Scientist: The nanobody covers a mostly helical surface of a DUF7674 family protein from Gammaproteobacteria, where aromatic side chains lie among charged ones.

The target is: MIVNENCMKLILNKVPEFELAWQAHLEFWGDEKAGLSNDLSEFASYLVDNIETLSIDKRQDIFLFIETCLNEGDESVKDAVATCLLENLLNAVSEGRVDSKLFVNLLGQESKKFCKSWDEFTGVKTPGL

The starting binder, our first baseline, is: EVQVVESGGGLVQPGGSLRLSCAASGFTLSSGSIYLGWYRQAPGNQHERVAIILNPGKTKYPDSVKGRFTISRDNAKNTGYLQMNSLKSEDTAVYYCAALLVLEGSKLYWGQGTQVTVSS

In silico complex, binder last:
């Protein structure tokens, strides 16, 4: 079960490259807990900035994990993965900060449903969807 | 059965105001990750997004309505709203509410529409 308390630990195990950005994020918040929404937004930022340099295997692992969260996460995990990770990634695509071709074919079924609905809701077309 | 139903449309003079309602049923607006949007379609045109409200309450509007239209929601009444002020003839359209239910398969539900006519 993927829950609020373990979600970021699982991400850091899969993507050790994120550790430096994660430590800066923790320093910014100091003694305050950022919460899963802010944590996943930070990971979304990391992905936008770094997805071109990640190997295809790493990208596959990340997007499989995202799909697993949407299928097996509790409500807070599902909510934050959709609205703080996938939504931010799609917004970055529409702003021209990342090429959707780098991940669109790696989206699982639930991830793809959200992304298509987000495009319809916002009136933006994400290439490859 | 999940649905949204619009009401509050009608005929109004230029410069007037209307408030549209979007009544939700089959789901609760206060449950997680429910986003609301208002859209409009004039005859012969594609529909245009006129307002969306996101978590945590962030709103977005196109320039054509910014400052005149306000989207809101009242979770206790299970209803979304579009306050339309300083109406112009070009605001004449059928107005639709839509709800995006992220935790219910990310499905987008559309209402049937309500007519707004701004005369002359």
């Amino acid at each position: 079960m993927i829950v609020n308390e373990n979600c970021m630990k699982l991400i850091l195990n899969k993507v050790p490259e994120f550790e430096l950005a994660w430590q800066a994020h923790l320093e910014f918040w100091g003694d305050e807990k950022a919460g899963l929404s802010n944590d996943l937004s930070e990971f979304a930022s990391y992905l936008v900035d770094n997805i071109e340099t990640l190997s295809i295997d790493k990208r596959q692992d990340i997007f499989l994990f995202i799909e697993t969260c949407l299928n097996e996460g509790d409500e807070s995990v599902k909510d934050a993965v959709a609205t703080c990770l996938l939504e931010n990634l799609l917004n970055a695509v529409s702003e021209g900060r990342v090429d959707s071709k780098l991940f669109v074919n790696l989206l699982g079924q639930e991830s793809k449903k959200f992304c298509k609905s987000w495009d319809e809701f916002t009136g933006v077309k994400t290439p490859g969807l | 059965e999940v649905q949204v139903v619009e009401s509050g449309g009608g005929l109004v003079q230029p410069g007037g105001s209307l408030r549209l309602s979007c009544a939700a049923s089959g789901f609760t607006l206060s449950s997680g990750s429910i986003y609301l949007g208002w859209y409009r379609q004039a005859p012969g045109n594609q529909h245009e997004r006129v307002a969306i409200i996101l978590n945590p309450g962030k709103t977005k509007y196109p320039d054509s309505v910014k400052g005149r239209f306000t989207i809101s929601r009242d979770n206790a009444k299970n209803t979304g709203y579009l306050q339309m002020n300083s109406l112009k003839s070009e605001d004449t359209a059928v107005y639709y509410c839509a709800a995006l239910l992220v935790l219910e398969g990310s499905k987008l539900y559309w209402g049937q529409g309500t007519q707004v006519t701004v005369s002359s």

How should I read the comparisons?

Colleague: Every structure and outcome is a computed view of the interface, not a laboratory measurement.

Scientist: The first step is Y35->V. The binder's CDR1 tyrosine rests against target T83, W118 and F121 and hydrogen-bonds to E87. What happens?

Colleague: It is predicted to impair binding, and no reliable pose emerges. Valine probably lacks the reach, and it has no hydroxyl for E87.

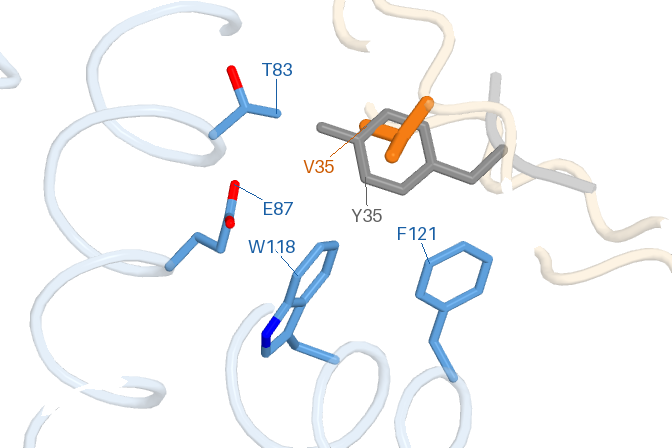
Y35->V near target T83, E87, W118 and F121, with the old side chain gray, the new one orange and target residues blue. The close-ups each come from a single predicted structure, whose polar contacts are dashed; only those that persist from model to model count as bonds in the text.

Scientist: What about L103->N in CDR3, where leucine lies against target E75, K78 and D79?

Colleague: That is inferior by the score, with the binder's placement uncertain. Leucine may cover the carbon stems of those charged residues better than polar asparagine can.

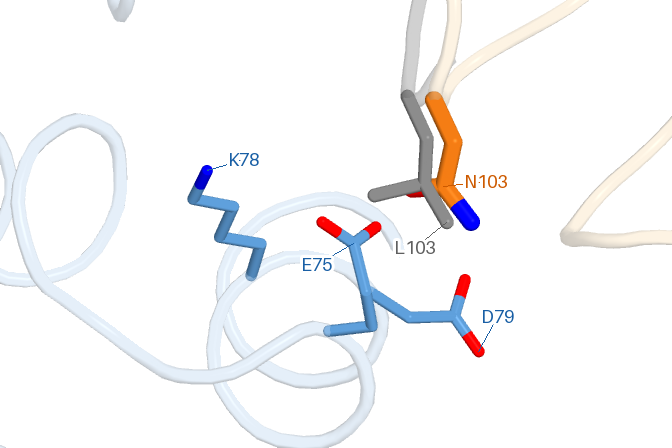
L103->N near target E75, K78 and D79.

Scientist: And T28->L/S33->G in CDR1? T28 has no stable target contact, while S33 hydrogen-bonds to target D79.

Colleague: The pair is predicted to impair binding. The pose is unresolved; losing serine's hydroxyl could matter, but this step cannot separate the mutations.

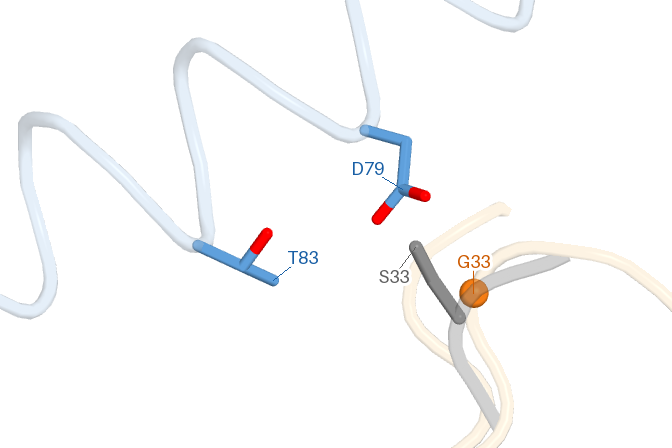
S33->G near target D79 and T83.

Scientist: Y35->E replaces the ring that meets target T83, E87, W118 and F121. How does it fare?

Colleague: By the score it is inferior, and it has no dependable pose. Like valine, glutamate gives up the ring, and its charge may also repel E87.

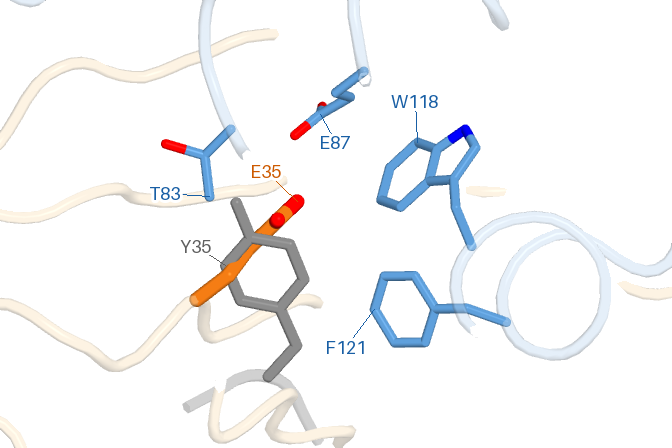
Y35->E near target T83, E87, W118 and F121.

Scientist: Next is S33->N/L108->Y. The serine bonds to target D79, and the CDR3 leucine contacts target E120 and F121.

Colleague: Together they are predicted to impair binding, leaving the complex ill-defined. Either larger side chain might crowd its site.

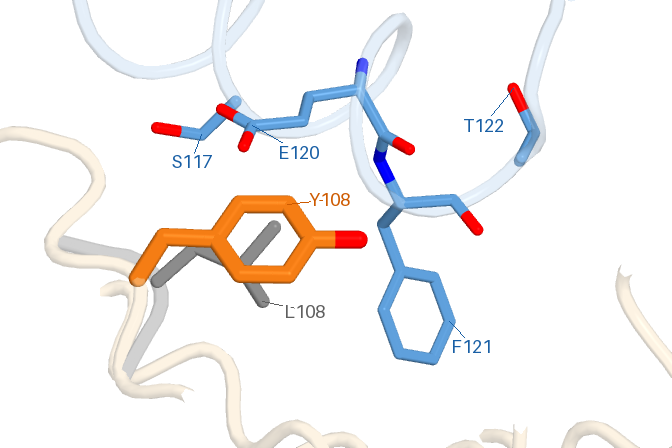
L108->Y, overlaid on the earlier design's pose, near target S117, E120, F121 and T122.

Scientist: What does L108->Y do alone, at that same contact with target E120 and F121?

Colleague: It too is inferior by the score, with no trustworthy placement. Tyrosine is enough to do harm, perhaps through bulk, so the effect of S33->N remains unknown.

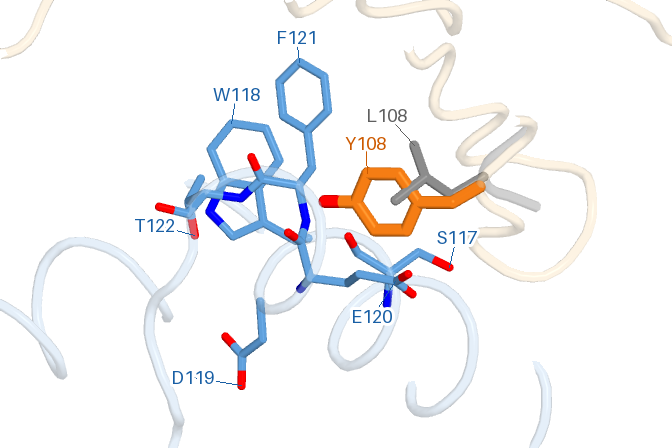
L108->Y, overlaid on the earlier design's pose, beside target S117 through T122.

Scientist: How about L29->F, at a CDR1 position with no lasting target contact?

Colleague: It is predicted to improve binding greatly and becomes the baseline. F29 also lacks a stable target contact, but binder S33 gains a backbone hydrogen bond to target D79, and binder I52 reaches target T122. Binder V102 leaves target F114. The ring may act indirectly by settling CDR1.

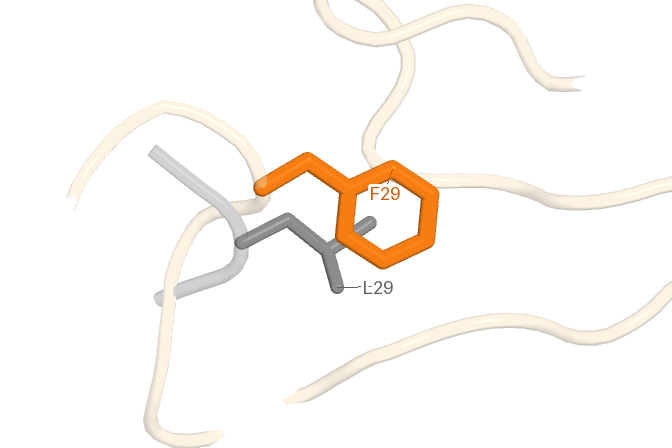
L29->F, with no target residue close enough to draw.

Scientist: Consider V102->N/S106->F in CDR3. Valine touches target T83; serine touches target F114 and bonds through its backbone to target S117.

Colleague: That is far inferior by the score. N102 only grazes target E75, while F106 spreads over target D79, A82, T83 and F114 without the S117 bond. Binder Y39 gains packing against target F121, but binder S33 loses its backbone bond and L103 loses target E75 and D79. The ring may displace neighbors, though either mutation could be responsible.

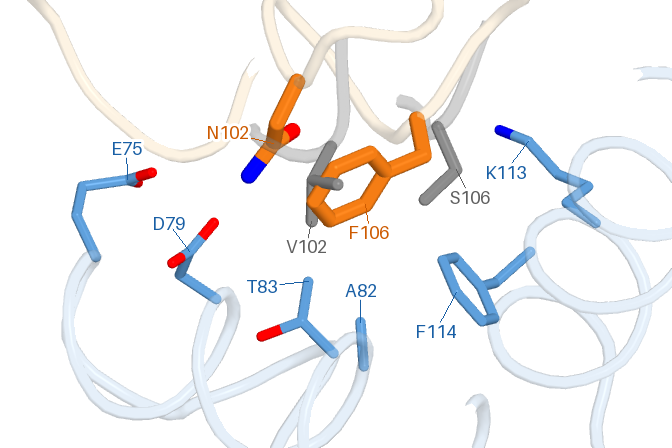
V102->N/S106->F near target E75, D79, A82, T83 and F114.

Scientist: And S33->G/S106->G? The first serine bonds to target D79 through side chain and backbone; the second meets target F114 and S117.

Colleague: This is predicted to impair binding severely, and no clear arrangement results. The glycines remove hydroxyls and may loosen both loops.

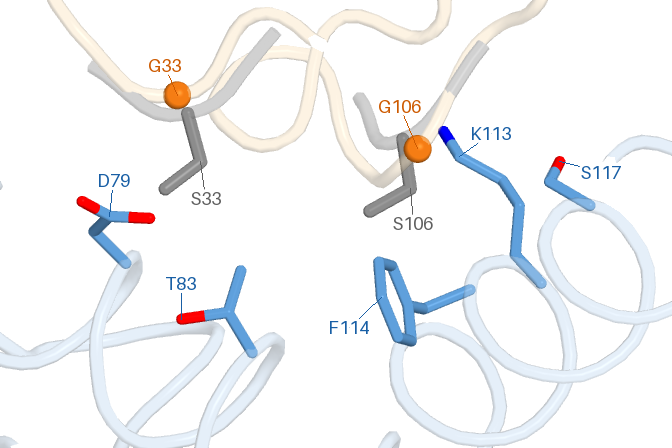
S33->G/S106->G near target D79, T83, F114 and S117.

Scientist: I52->L/L103->F alters CDR2's contact with target F121 and T122, and CDR3's with target E75, K78 and D79. What follows?

Colleague: The variant is much inferior by the score and cannot be placed reliably. Both positions stay hydrophobic, which suggests that shape matters at one or both.

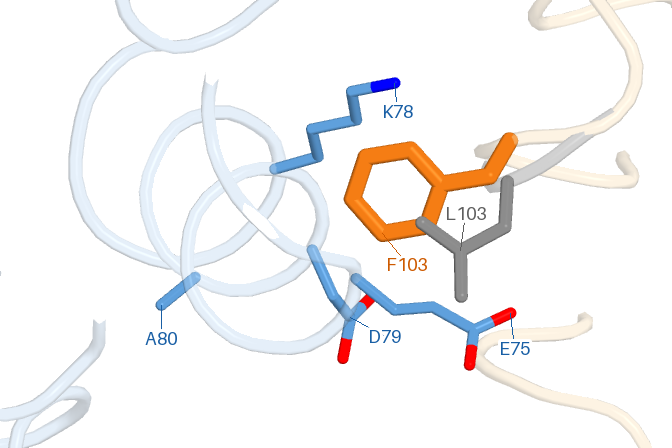
L103->F near target E75, K78 and D79.

Scientist: What of L36->F in CDR1, where leucine just brushes target F121?

Colleague: It is superior by the score and joins F29 in the baseline. F36 still only skims F121. Elsewhere, binder F29 touches target E75, binder S31 hydrogen-bonds to it, and binder V102 reaches target D79, although binder W110 loses its bond to target E120. The larger side chain plausibly repositions the loops from within.

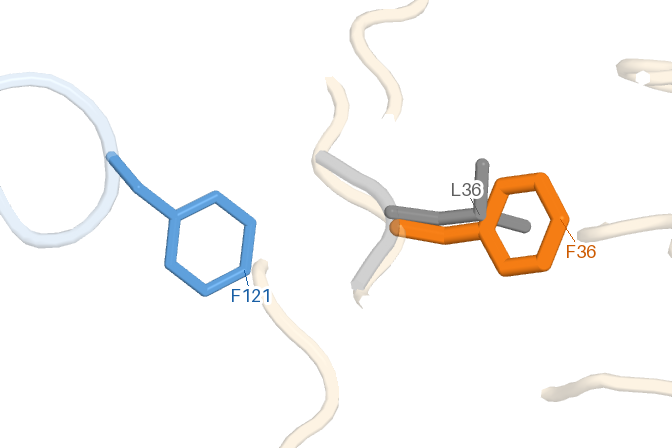
L36->F near target F121.

Scientist: Then S106->D, at the serine adjoining target F114 and S117?

Colleague: It is predicted to impair binding sharply, with no settled pose. Burying a charge beside the F114 ring is probably costly.

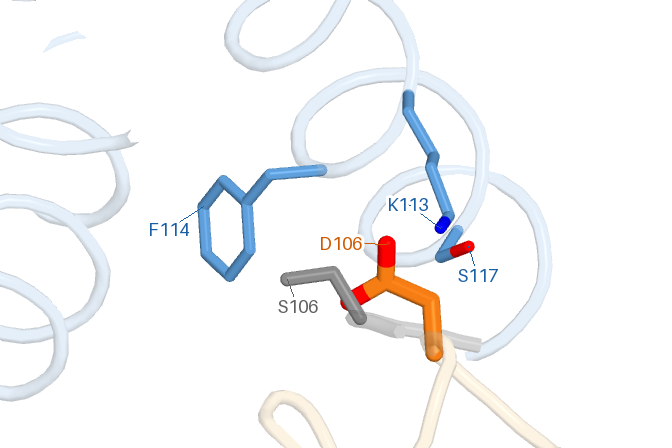
S106->D near target K113, F114 and S117.

Scientist: L103->R puts a positive charge where leucine meets target E75, K78 and D79. How does that compare?

Colleague: By the score it is far inferior. Arginine contacts D79 and forms a salt bridge with it, but leaves E75 and K78. Binder F29 and S31 also lose target E75. The charge pair apparently cannot replace leucine's broader fit.

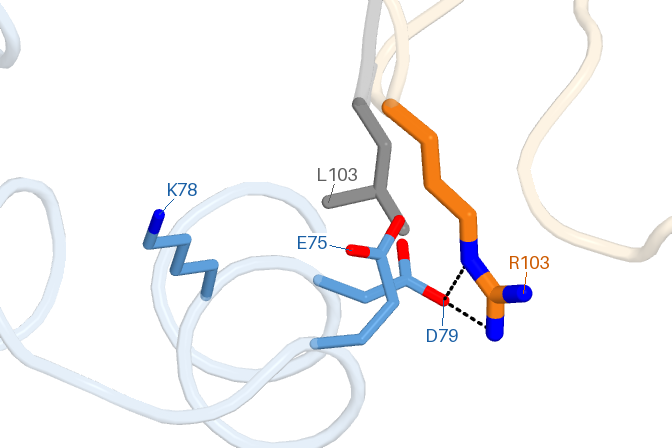
L103->R near target E75, K78 and D79.

Scientist: Take L54->V/L100->I. These leucines, in CDR2 and CDR3, both press against target W118 and F121.

Colleague: The combination is predicted to impair binding greatly, and its geometry is uncertain. Shortening one side chain or moving the other's branch may spoil the fit around those rings.

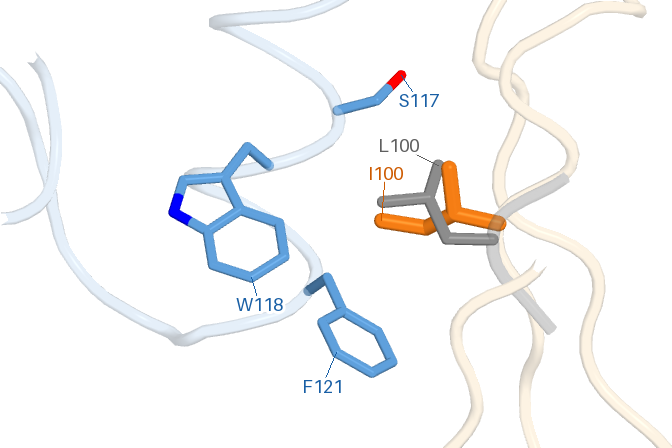
L100->I near target S117, W118 and F121.

Scientist: And L54->I/G57->S in CDR2? L54 contacts target W118 and F121, while G57 has no regular target partner.

Colleague: This is predicted to improve binding, and both mutations enter the baseline. I54 keeps only W118, S57 makes no consistent contact, and binder F29 loses target E75. The contacts do not explain the gain, and neither mutation can be credited alone.

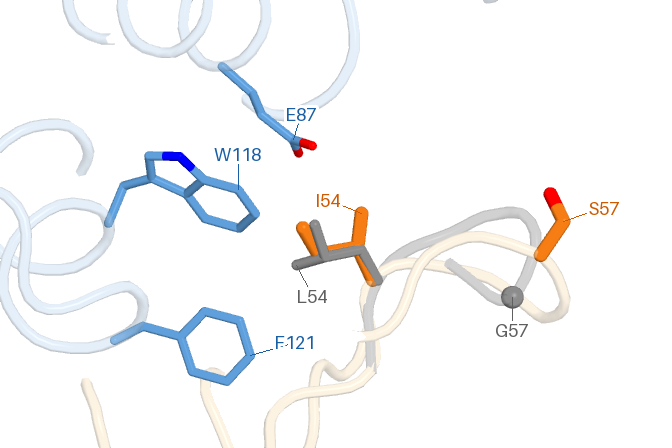
L54->I/G57->S near target E87, W118 and F121.

Scientist: What about S33->G by itself, given serine's side-chain and backbone bonds to target D79?

Colleague: It is far inferior by the score. Glycine keeps only the backbone bond. Binder Y35 switches its hydrogen bonding from target E87 to D79 and T83, and binder V102 trades target T83 for F114. Serine's hydroxyl seems to help keep this region aligned.

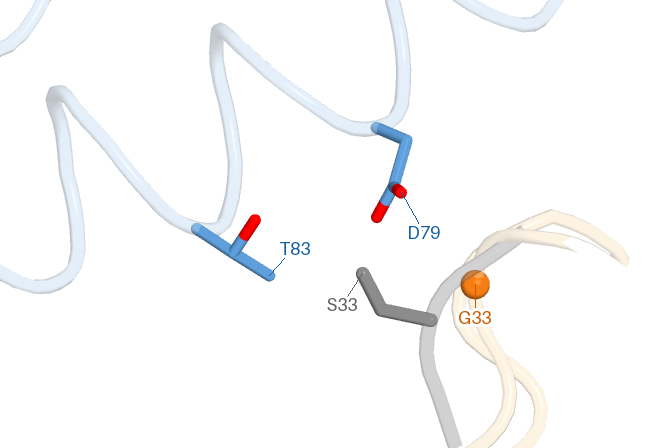
S33->G near target D79 and T83.

Scientist: How does L100->S/L108->E fare? L100 sits against target W118 and F121, and L108 against target E120 and F121.

Colleague: It is predicted to impair binding heavily, with no credible pose. Both mutations probably strip nonpolar cover from F121, and glutamate may repel E120.

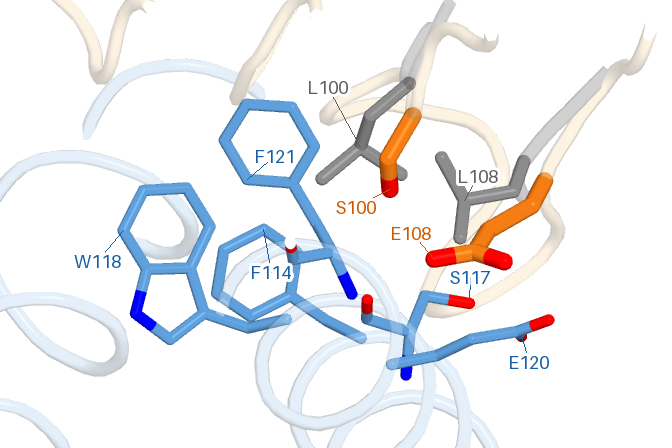
L100->S/L108->E, overlaid on the earlier design's pose, near target W118, E120 and F121.

Scientist: Which design ranks highest overall?

Colleague: The one carrying L29->F/L36->F/L54->I/G57->S. It is far superior to the start by the score, and its interface is confidently predicted.

Its sequence is: EVQVVESGGGLVQPGGSLRLSCAASGFTFSSGSIYFGWYRQAPGNQHERVAIIINPSKTKYPDSVKGRFTISRDNAKNTGYLQMNSLKSEDTAVYYCAALLVLEGSKLYWGQGTQVTVSS

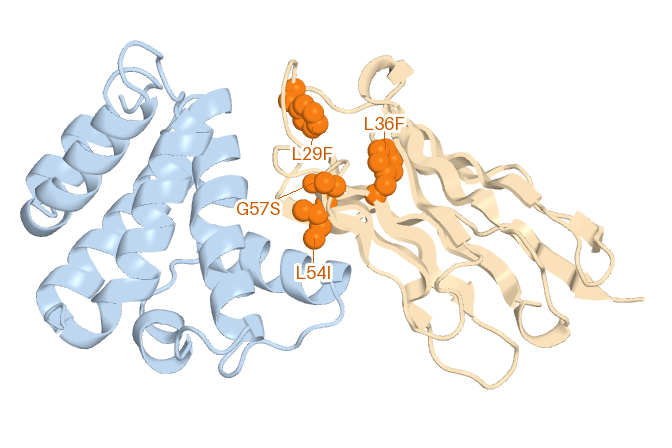
The final complex, with the target pale blue, the binder pale orange and side chains that differ from the start as orange spheres.

Scientist: So what does this target want from a binder?

Colleague: The predictions favor well-fitted hydrophobic cover over target W118 and F121, supplied by binder Y35, I52, I54, L100 and L108. Binder V102 covers target T83, and leucine at 103 suits target E75, K78 and D79 despite their charges.

Around that core, they favor hydrogen bonds from binder S33 to target D79 and from binder Y35 to target E87, with a small, neutral serine at 106 beside target F114 and S117. Binder S30 also bonds to target E75, and framework Y39 and R49 to the target backbone, though no step tests those positions. Phenylalanines at binder 29 and 36 are favored, probably as loop support.

On the binder, the predictions argue against valine or glutamate at 35, glycine at 33, asparagine or arginine at 103, aspartate at 106 and tyrosine at 108, and against making 100 and 108 polar together.